# Ranked minibinder variants against a lipocalin-like protein

The target is a lipocalin-like domain-containing protein from Comamonadaceae.

Target sequence: MTEIRLRLAIPLLAACLGAGAAAQGVPAACPAPADIVPQHLYGTWLAQVDGEAGPVTIRLGRHPELAGSVSGTLERKGPAGAERAQVAGDVDEGDFTLEESSDGQRIGATWIGRMTDASCGKEIKGTWTKASDTSSNAARSFTLRKQGGWQ

Starting binder sequence: DMDVYVRDGRVHVSYRSPRVTPRVAGRFRELLEQLDQAGFRARRRARRQIKDLLRDNGLRLLLAYFRRYIPYAREIRLSYRDHTVFIVYRPR

Structure prediction before any mutation:
């Protein structure tokens, strides 16, 4: 009996296998960044942007004209109450881009990021840049997390 | 086949492939000009057309680079010589 050798491998493998429906996870329930398609982005996301006091809420769905894109709305709290914008974006093999526009015509800010490897399609990190800020340090880091549990 | 360097605040990209023809390069330049001028509604369409062009012509490494670095770049210029595109842009 080789139980001790198998136990060292088995506790690591068994913990991975036991928890591993998600943790070793290449199952369809936890897509890798390269496997993300626009439909995975549908729903509500909360963003934390470095230097912003409150979260940014982004709601994404199907783009009405471009089948491979997403579109929706963005809301943040401003000094005079809720500020809203239109958004449109893409995901391509885990690479994420999103544009915001308050008037539907000019681009007010851009989000450029990437789906994180271990997030099962639920976390994007990158940089946010306001179009009016042309300084060399204009980009701010963001973390965007998909809100689970919507039924 | 791809070289990237930064000089004087601009990024310089060269990409060489037999699949980079004058017709492909010409169309790519036209779409990049449209992308650079586009507002919120039109920019996604131009970006999509560029991705389709690069994919349809088998330029996968250039497509991967474009997707990540070029769509929000400023002052994008493209020149073509001998199966090579040269792209110069100012990063956003």
């Amino acid at each position: 009996m080789t139980e001790i050798r198998l136990r060292l491998a088995i506790p690591l493998l068994a913990a991975c296998l036991g928890a591993g429906a998600a943790a070793q996870g290449v199952p369809a329930a936890c897509p890798a960044p390269a496997d993300i398609v626009p439909q995975h982005l549908y729903g509500t996301w909360l963003a934390q942007v470095d230097g912003e006091a409150g979260p940014v809420t982004i709601r994404l769905g199907r783009h009405p004209e471009l089948a491979g894109s997403v579109s929706g709305t963005l809301e943040r709290k401003g000094p005079a109450g809720a500020e809203r914008a239109q958004v449109a974006g893409d995901v391509d093999e885990g690479d994420f881009t999103l544009e915001e526009s308050s008037d539907g015509q000019r681009i007010g800010a851009t989000w450029i990021g990437r789906m994180t490897d271990a997030s099962c399609g639920k976390e994007i990190k990158g940089t946010w840049t306001k179009a009016s800020d042309t300084s060399s340090n204009a980009a701010r880091s963001f973390t965007l997390r998909k809100q689970g549990g919507w039924q | 086949d791809m070289d990237v360097y930064v000089r004087d605040g601009r990024v310089h990209v060269s990409y060489r492939s037999p699949r980079v023809t004058p017709r492909v390069a010409g169309r790519f330049r036209e779409l990049l000009e449209q992308l650079d001028q586009a507002g919120f509604r039109a920019r996604r369409r131009a970006r999509r057309q560029i991705k389709d062009l690069l994919r349809d012509n088998g330029l996968r490494l250039l497509l991967a680079y474009f997707r990540r670095y070029i769509p929000y770049a400023r002052e994008i210029r493209l020149s073509y010589r001998d199966h090579t595109v040269f792209i110069v842009y100012r990063p956003r």

All structures and outcomes described here are computed predictions, not laboratory measurements.

1. With F40→S and K51→Y, the binder scores far below its parent, the starting design. Both positions are in the binder's helix 2. In the parent, F40 nestles among target Q86 to A88, E99 to S101, G104, Q105 and I107, while K51 forms a salt bridge with target D92. The mutant cannot be placed reliably on the target, so its contacts are unknown. Serine would leave the ring's space largely empty, a plausible cause, but the lost charge at 51 may also contribute. Neither substitution is kept.

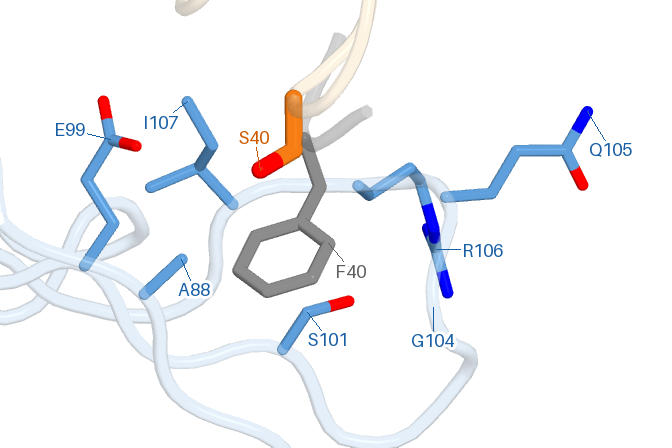
F40→S with the mutant laid onto the parent's pose, showing the old side chain in gray, the new one in orange, and target residues including A88, E99, Q105 and I107 in blue. The close-ups each come from a single predicted structure, whose polar contacts are dashed; the discussion ignores those that don't recur across predictions.

2. R68→H, in helix 3, ranks about level with the parent. The arginine sits near target R114, another positive charge. Histidine removes that pairing and hydrogen bonds to target D95. The exchange looks chemically sensible, but these contacts do not explain why it brings no gain. R68 stays.

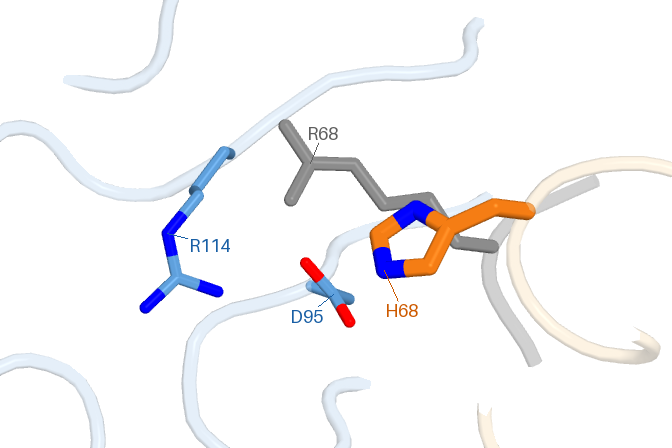
R68→H beside target D95 and R114.

3. L35→F, in helix 1, comes out ahead in the prediction and becomes the parent. Neither side chain makes a consistent contact with the target. Elsewhere, binder R44 gains a hydrogen bond to target T97, and binder Y72 trades its packing against T97 for a hydrogen bond to target T127. The larger ring may adjust how the binder's helices sit together, though that is only an inference.

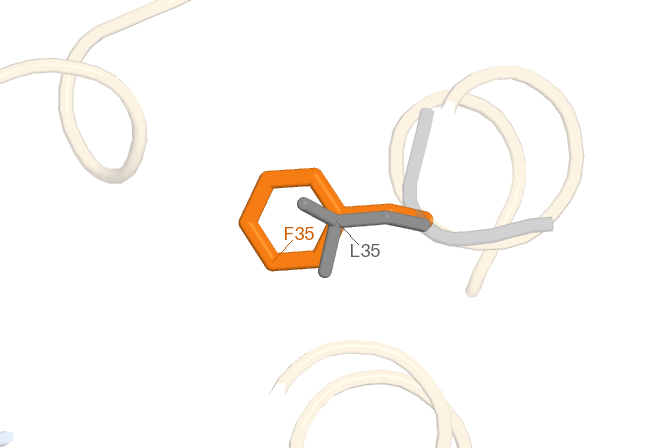
L35→F, with no target residue near enough to be drawn.

4. The mutant carrying K51→N and R74→Y ranks lower than the parent and is set aside. Asparagine only grazes target D92, where lysine makes a salt bridge, and the new loop tyrosine just brushes target T110. Binder R47 also loses its salt bridge to D92 and takes over from binder R44 in hydrogen bonding to target T97. A short, neutral residue at 51 may cover this acidic patch poorly, but its effect cannot be separated from that of the tyrosine.

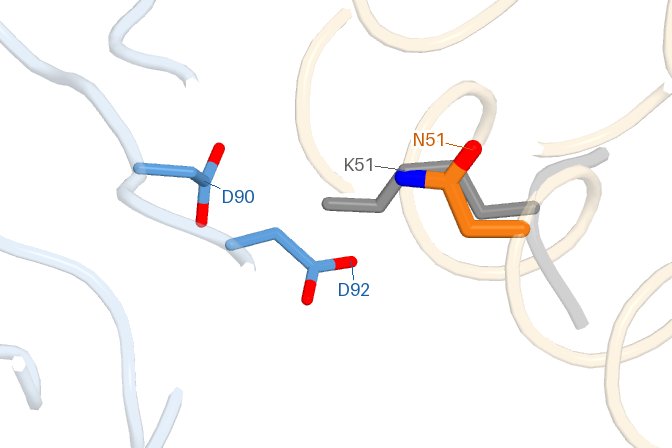
K51→N next to target D90 and D92.

5. Together, A38→G, F40→Y and R92→K score below the parent. Tyrosine keeps the phenylalanine's packing and adds hydrogen bonds to the backbone of target V87 and A88. K92 still rests against target T129 and bonds to the backbone of target A131 and D133. On the other side, glycine gives up a faint contact with target I107, binder R44 loses its bond to target T97, and binder R47 loses its salt bridge to target D92. Burying a hydroxyl or loosening the loop at 38 could cost more than the new bonds repay. None of the three is retained.

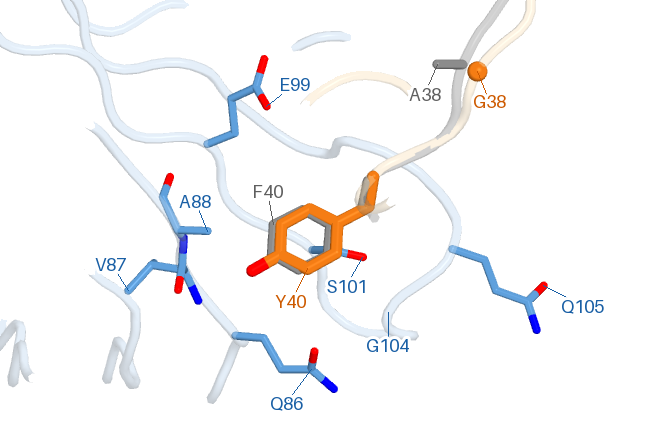
F40→Y and A38→G with target residues including V87, A88, E99 and Q105.

6. R92→D, at the binder's C-terminus, comes out behind in the prediction. Arginine lies against target T129, whereas the shorter aspartate scarcely reaches target A131. The whole binder shifts and its salt bridges rearrange: binder R47 replaces R43 as the partner of target E99, binder K51 picks up target D90, and binder R45 loses target E65. Lost reach and an added negative charge near a largely acidic site are both possible reasons. The parent keeps R92.

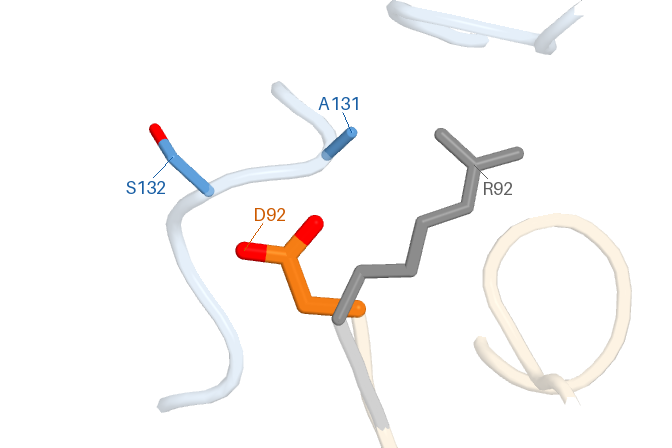
R92→D near target A131 and S132, with the parent binder laid onto the new pose.

7. Pairing R41→P with R74→V gives a mutant that ranks higher, and both substitutions carry forward. Near the start of helix 2, R41 only skims target Q86 and G104, while proline settles against target Q105. Proline is often well tolerated in a helix's first turn, and here it might steady the neighboring F40. Loop position 74 has no lasting target contact with either side chain, and binder R67 gains packing against target E93. The proline offers the more visible explanation, but neither substitution is tested alone.

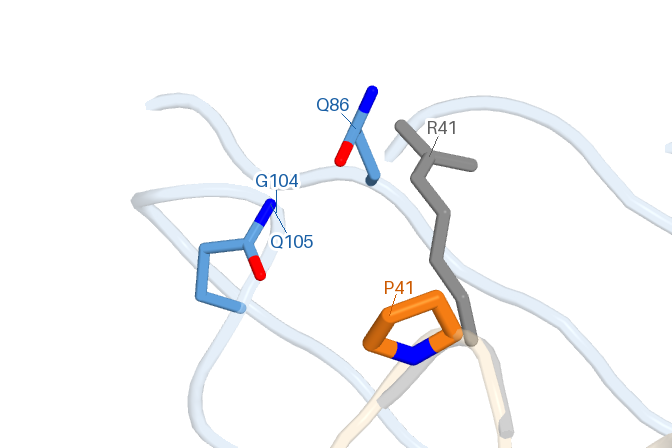
R41→P alongside target Q86, G104 and Q105.

8. F40→H scores far below the parent and is dropped. As with the serine-containing mutant, the prediction finds no dependable placement for the binder, but this time position 40 is the only change. Histidine is aromatic too, yet smaller and much more polar. The likely lesson is that the pocket around target A88, E99 and I107 needs a large nonpolar ring, which also fits the mutants containing serine and tyrosine.

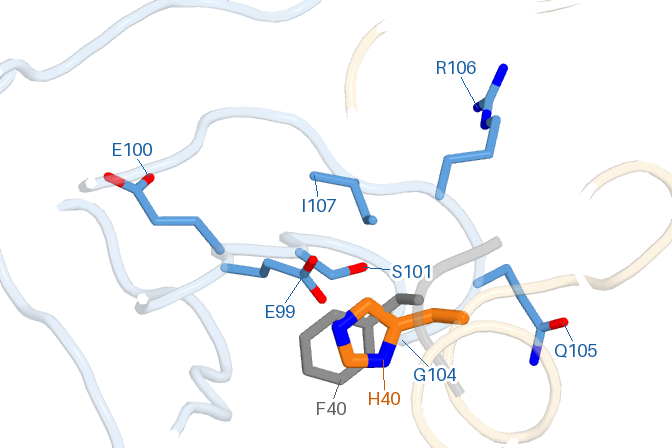
F40→H among target residues including E99, S101, Q105 and I107.

9. R44→Q, in helix 2, comes out far ahead in the prediction and is the new parent. The arginine appears well connected, with salt bridges to target D90 and E99, hydrogen bonds to target T97 and the A88 backbone, and packing that includes target G89. Glutamine simply rests on A88 and hydrogen bonds to E99. Nearby, binder R47 gains a salt bridge to E99 and loses one to target D92, which binder R48 picks up along with packing against target G68. Binder P41 loosens its contact with target Q105. Perhaps R44 crowds an already arginine-rich helix face, and a smaller, neutral residue lets its neighbors pair more comfortably.

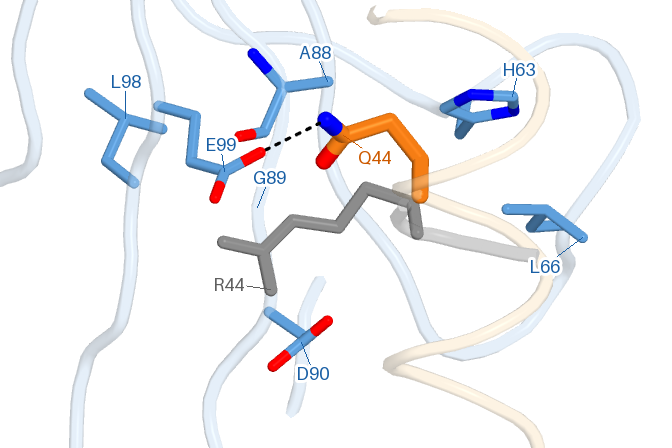
R44→Q with target residues including H63, A88, D90 and E99.

10. P41→N plus Q44→I ranks lower, so the parent stands. Asparagine, like the proline in this parent, makes only glancing contact near target G104. Isoleucine preserves the packing against target A88 but has no side-chain group that can hydrogen bond to target E99. Binder R48 also loses its salt bridge to target D90, and binder Y72 its packing against target T110 and T129, although new contacts form at target G68 and D92. Losing the amide at 44, the rigidity at 41, or both could be responsible.

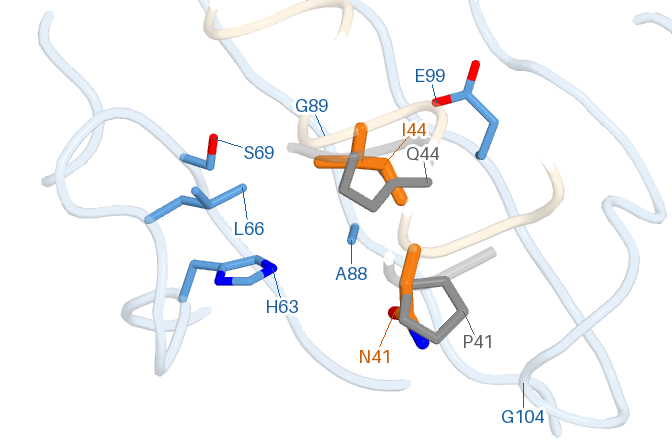
Q44→I and P41→N with target residues including A88, G89, E99 and G104.

11. The combination of K51→I, R67→M and Y72→N scores above the parent, and all three are kept. I51 stays against target D90 without the lysine's salt bridges to D90 and D92. In helix 3, M67 gives up a salt bridge to target D95 and lies across target D90, V91, D92 and D95. N72 keeps contact with target I112 and T129, lets go of T110, and hydrogen bonds to T129 instead of T127. Binder Q44 also switches its hydrogen bond from target E99 to H63. Exposed salt bridges compete with water, so close packing may serve this acidic stretch better, although the gain belongs to the set as a whole.

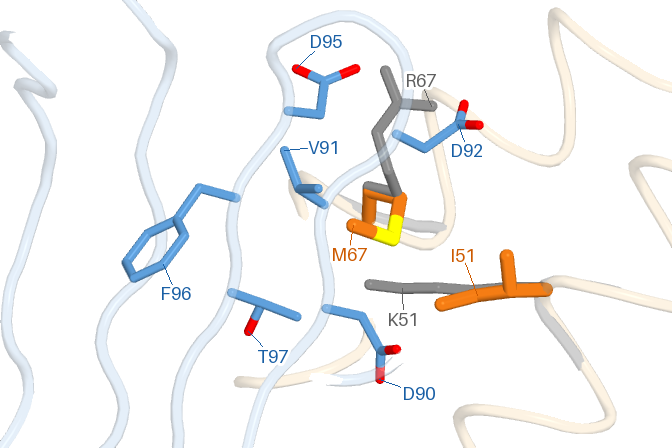
R67→M and K51→I by target D90, V91, D92 and D95, with the parent binder laid onto the new pose.

12. With F35→E and R68→A, the mutant comes out behind in the prediction and is not kept. F35 lightly touches target E99 in the parent, and glutamate has no steady contact there. Alanine removes the like-charge pairing with target R114, but it also sacrifices packing and a salt bridge with target D95, leaving only a slight touch on target I112. The binder shifts, and its first strand loses contacts with target L6, R7 and L8. Disturbed packing around helix 1 and the loss of D95 are both plausible causes.

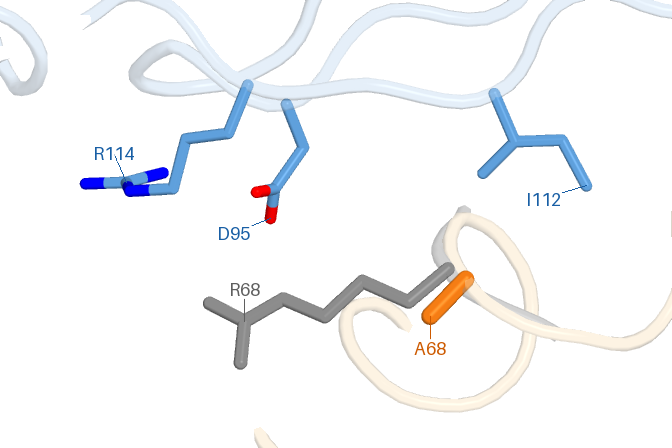
R68→A near target D95, I112 and R114.

13. V88→E, in strand 4, scores about the same as the parent, which stays in place. Neither residue engages the target. Even so, binder M2 loses its packing against target L8, binder D3 its salt bridge to target R7, and binder V4 its backbone hydrogen bond with target L6. Since the ranking holds without them, these first-strand contacts seem to contribute little.

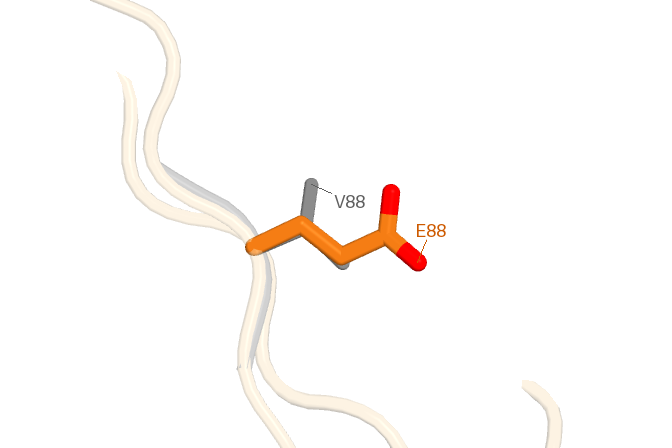
V88→E, with no target residue within drawing range.

14. R43→L together with I51→Y ranks far lower than the parent, and both are discarded. Leucine still packs against target E99 and I107 but cannot form the arginine's salt bridge to E99. Tyrosine moves the contact at 51 from target D90 to D92, where it adds a hydrogen bond, and binder R47 replaces P71 against target T97. Covering E99 with a nonpolar side chain could be costly. However, tyrosine at 51 also appears in the first mutant, so its bulk may share the blame.

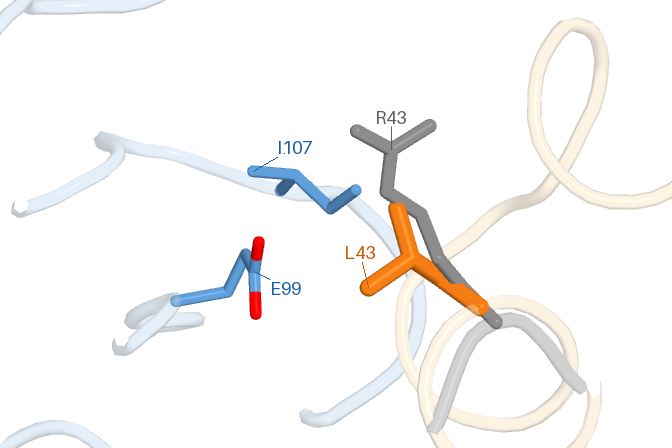
R43→L against target E99 and I107.

15. V6→W, in strand 1, comes out roughly even in the prediction and is not adopted. V6 makes a backbone hydrogen bond with target I4, whereas tryptophan has no persistent target contact. The contacts of binder M2, D3 and V4 with target L8, R7 and L6 disappear again. This supports the idea that pairing with the target's N-terminal strand is dispensable.

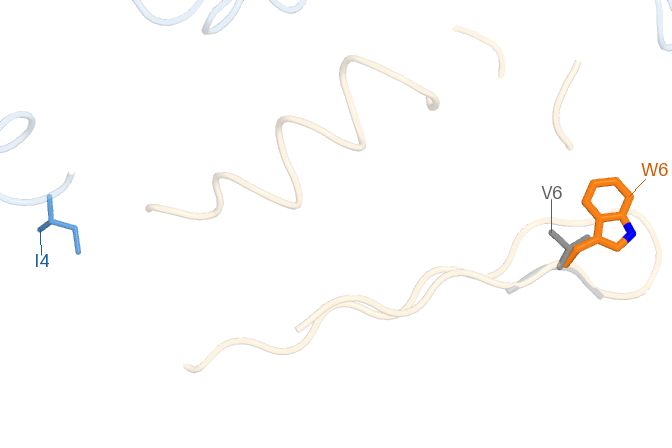
V6→W beside target I4.

16. The mutant combining Q44→I, I51→H and N72→V scores below the parent and is set aside. I44 packs against target A88 and E99 but lacks glutamine's hydrogen bond to target H63. H51 leaves target D90 to pack against and hydrogen bond with D92. V72 adds contact with target T110 while losing the hydrogen bond to T129. Binder P41 and R43 also lose packing against target Q105 and E99, respectively. Both mutants containing I44 rank lower, which suggests a preference for a neutral polar residue there, though neither isolates it.

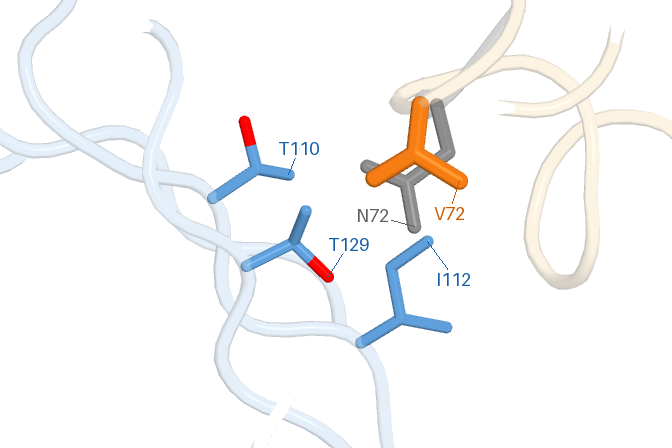
N72→V with target T110, I112 and T129.

The best design overall is mutant 11, which ranks far higher than the start and has a confidently predicted interface. It carries L35→F, R41→P, R44→Q, K51→I, R67→M, Y72→N and R74→V.

Final binder sequence: DMDVYVRDGRVHVSYRSPRVTPRVAGRFRELLEQFDQAGFPARQRARRQIIDLLRDNGLRLLLAYFMRYIPNAVEIRLSYRDHTVFIVYRPR

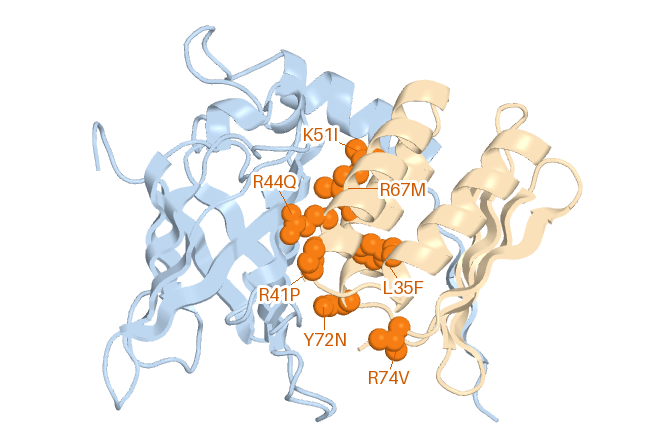
The whole final complex, with the target in pale blue, the binder in pale orange, and side chains that differ from the start as orange spheres.

Against this target, the predictions favor an interface carried by the binder's helices 2 and 3. The clearest preferences are phenylalanine at 40, filling the pocket around target A88, E99, Q105 and I107, and neutral glutamine over arginine at 44. Single substitutions also support phenylalanine over leucine at 35, probably through an indirect effect, and arginine over aspartate at 92.

The remaining preferences come from combined substitutions and are less certain. The predictions favor keeping binder R43 paired with target E99, with proline at 41 and valine at 74. They also favor nonpolar I51 and M67 against the target's D90 to D95 stretch, and a small hydrogen-bonding residue at 72 facing target T129. Binder R47 and R48 supply further salt bridges, but neither is varied.

The predictions argue against smaller or more polar residues at 40 and, more tentatively, against isoleucine at 44 and tyrosine, histidine or asparagine at 51. They are largely indifferent to the contacts of the binder's first strand. Although the site is acidic, they favor well-placed positive charges and close packing over simply having more arginines and lysines.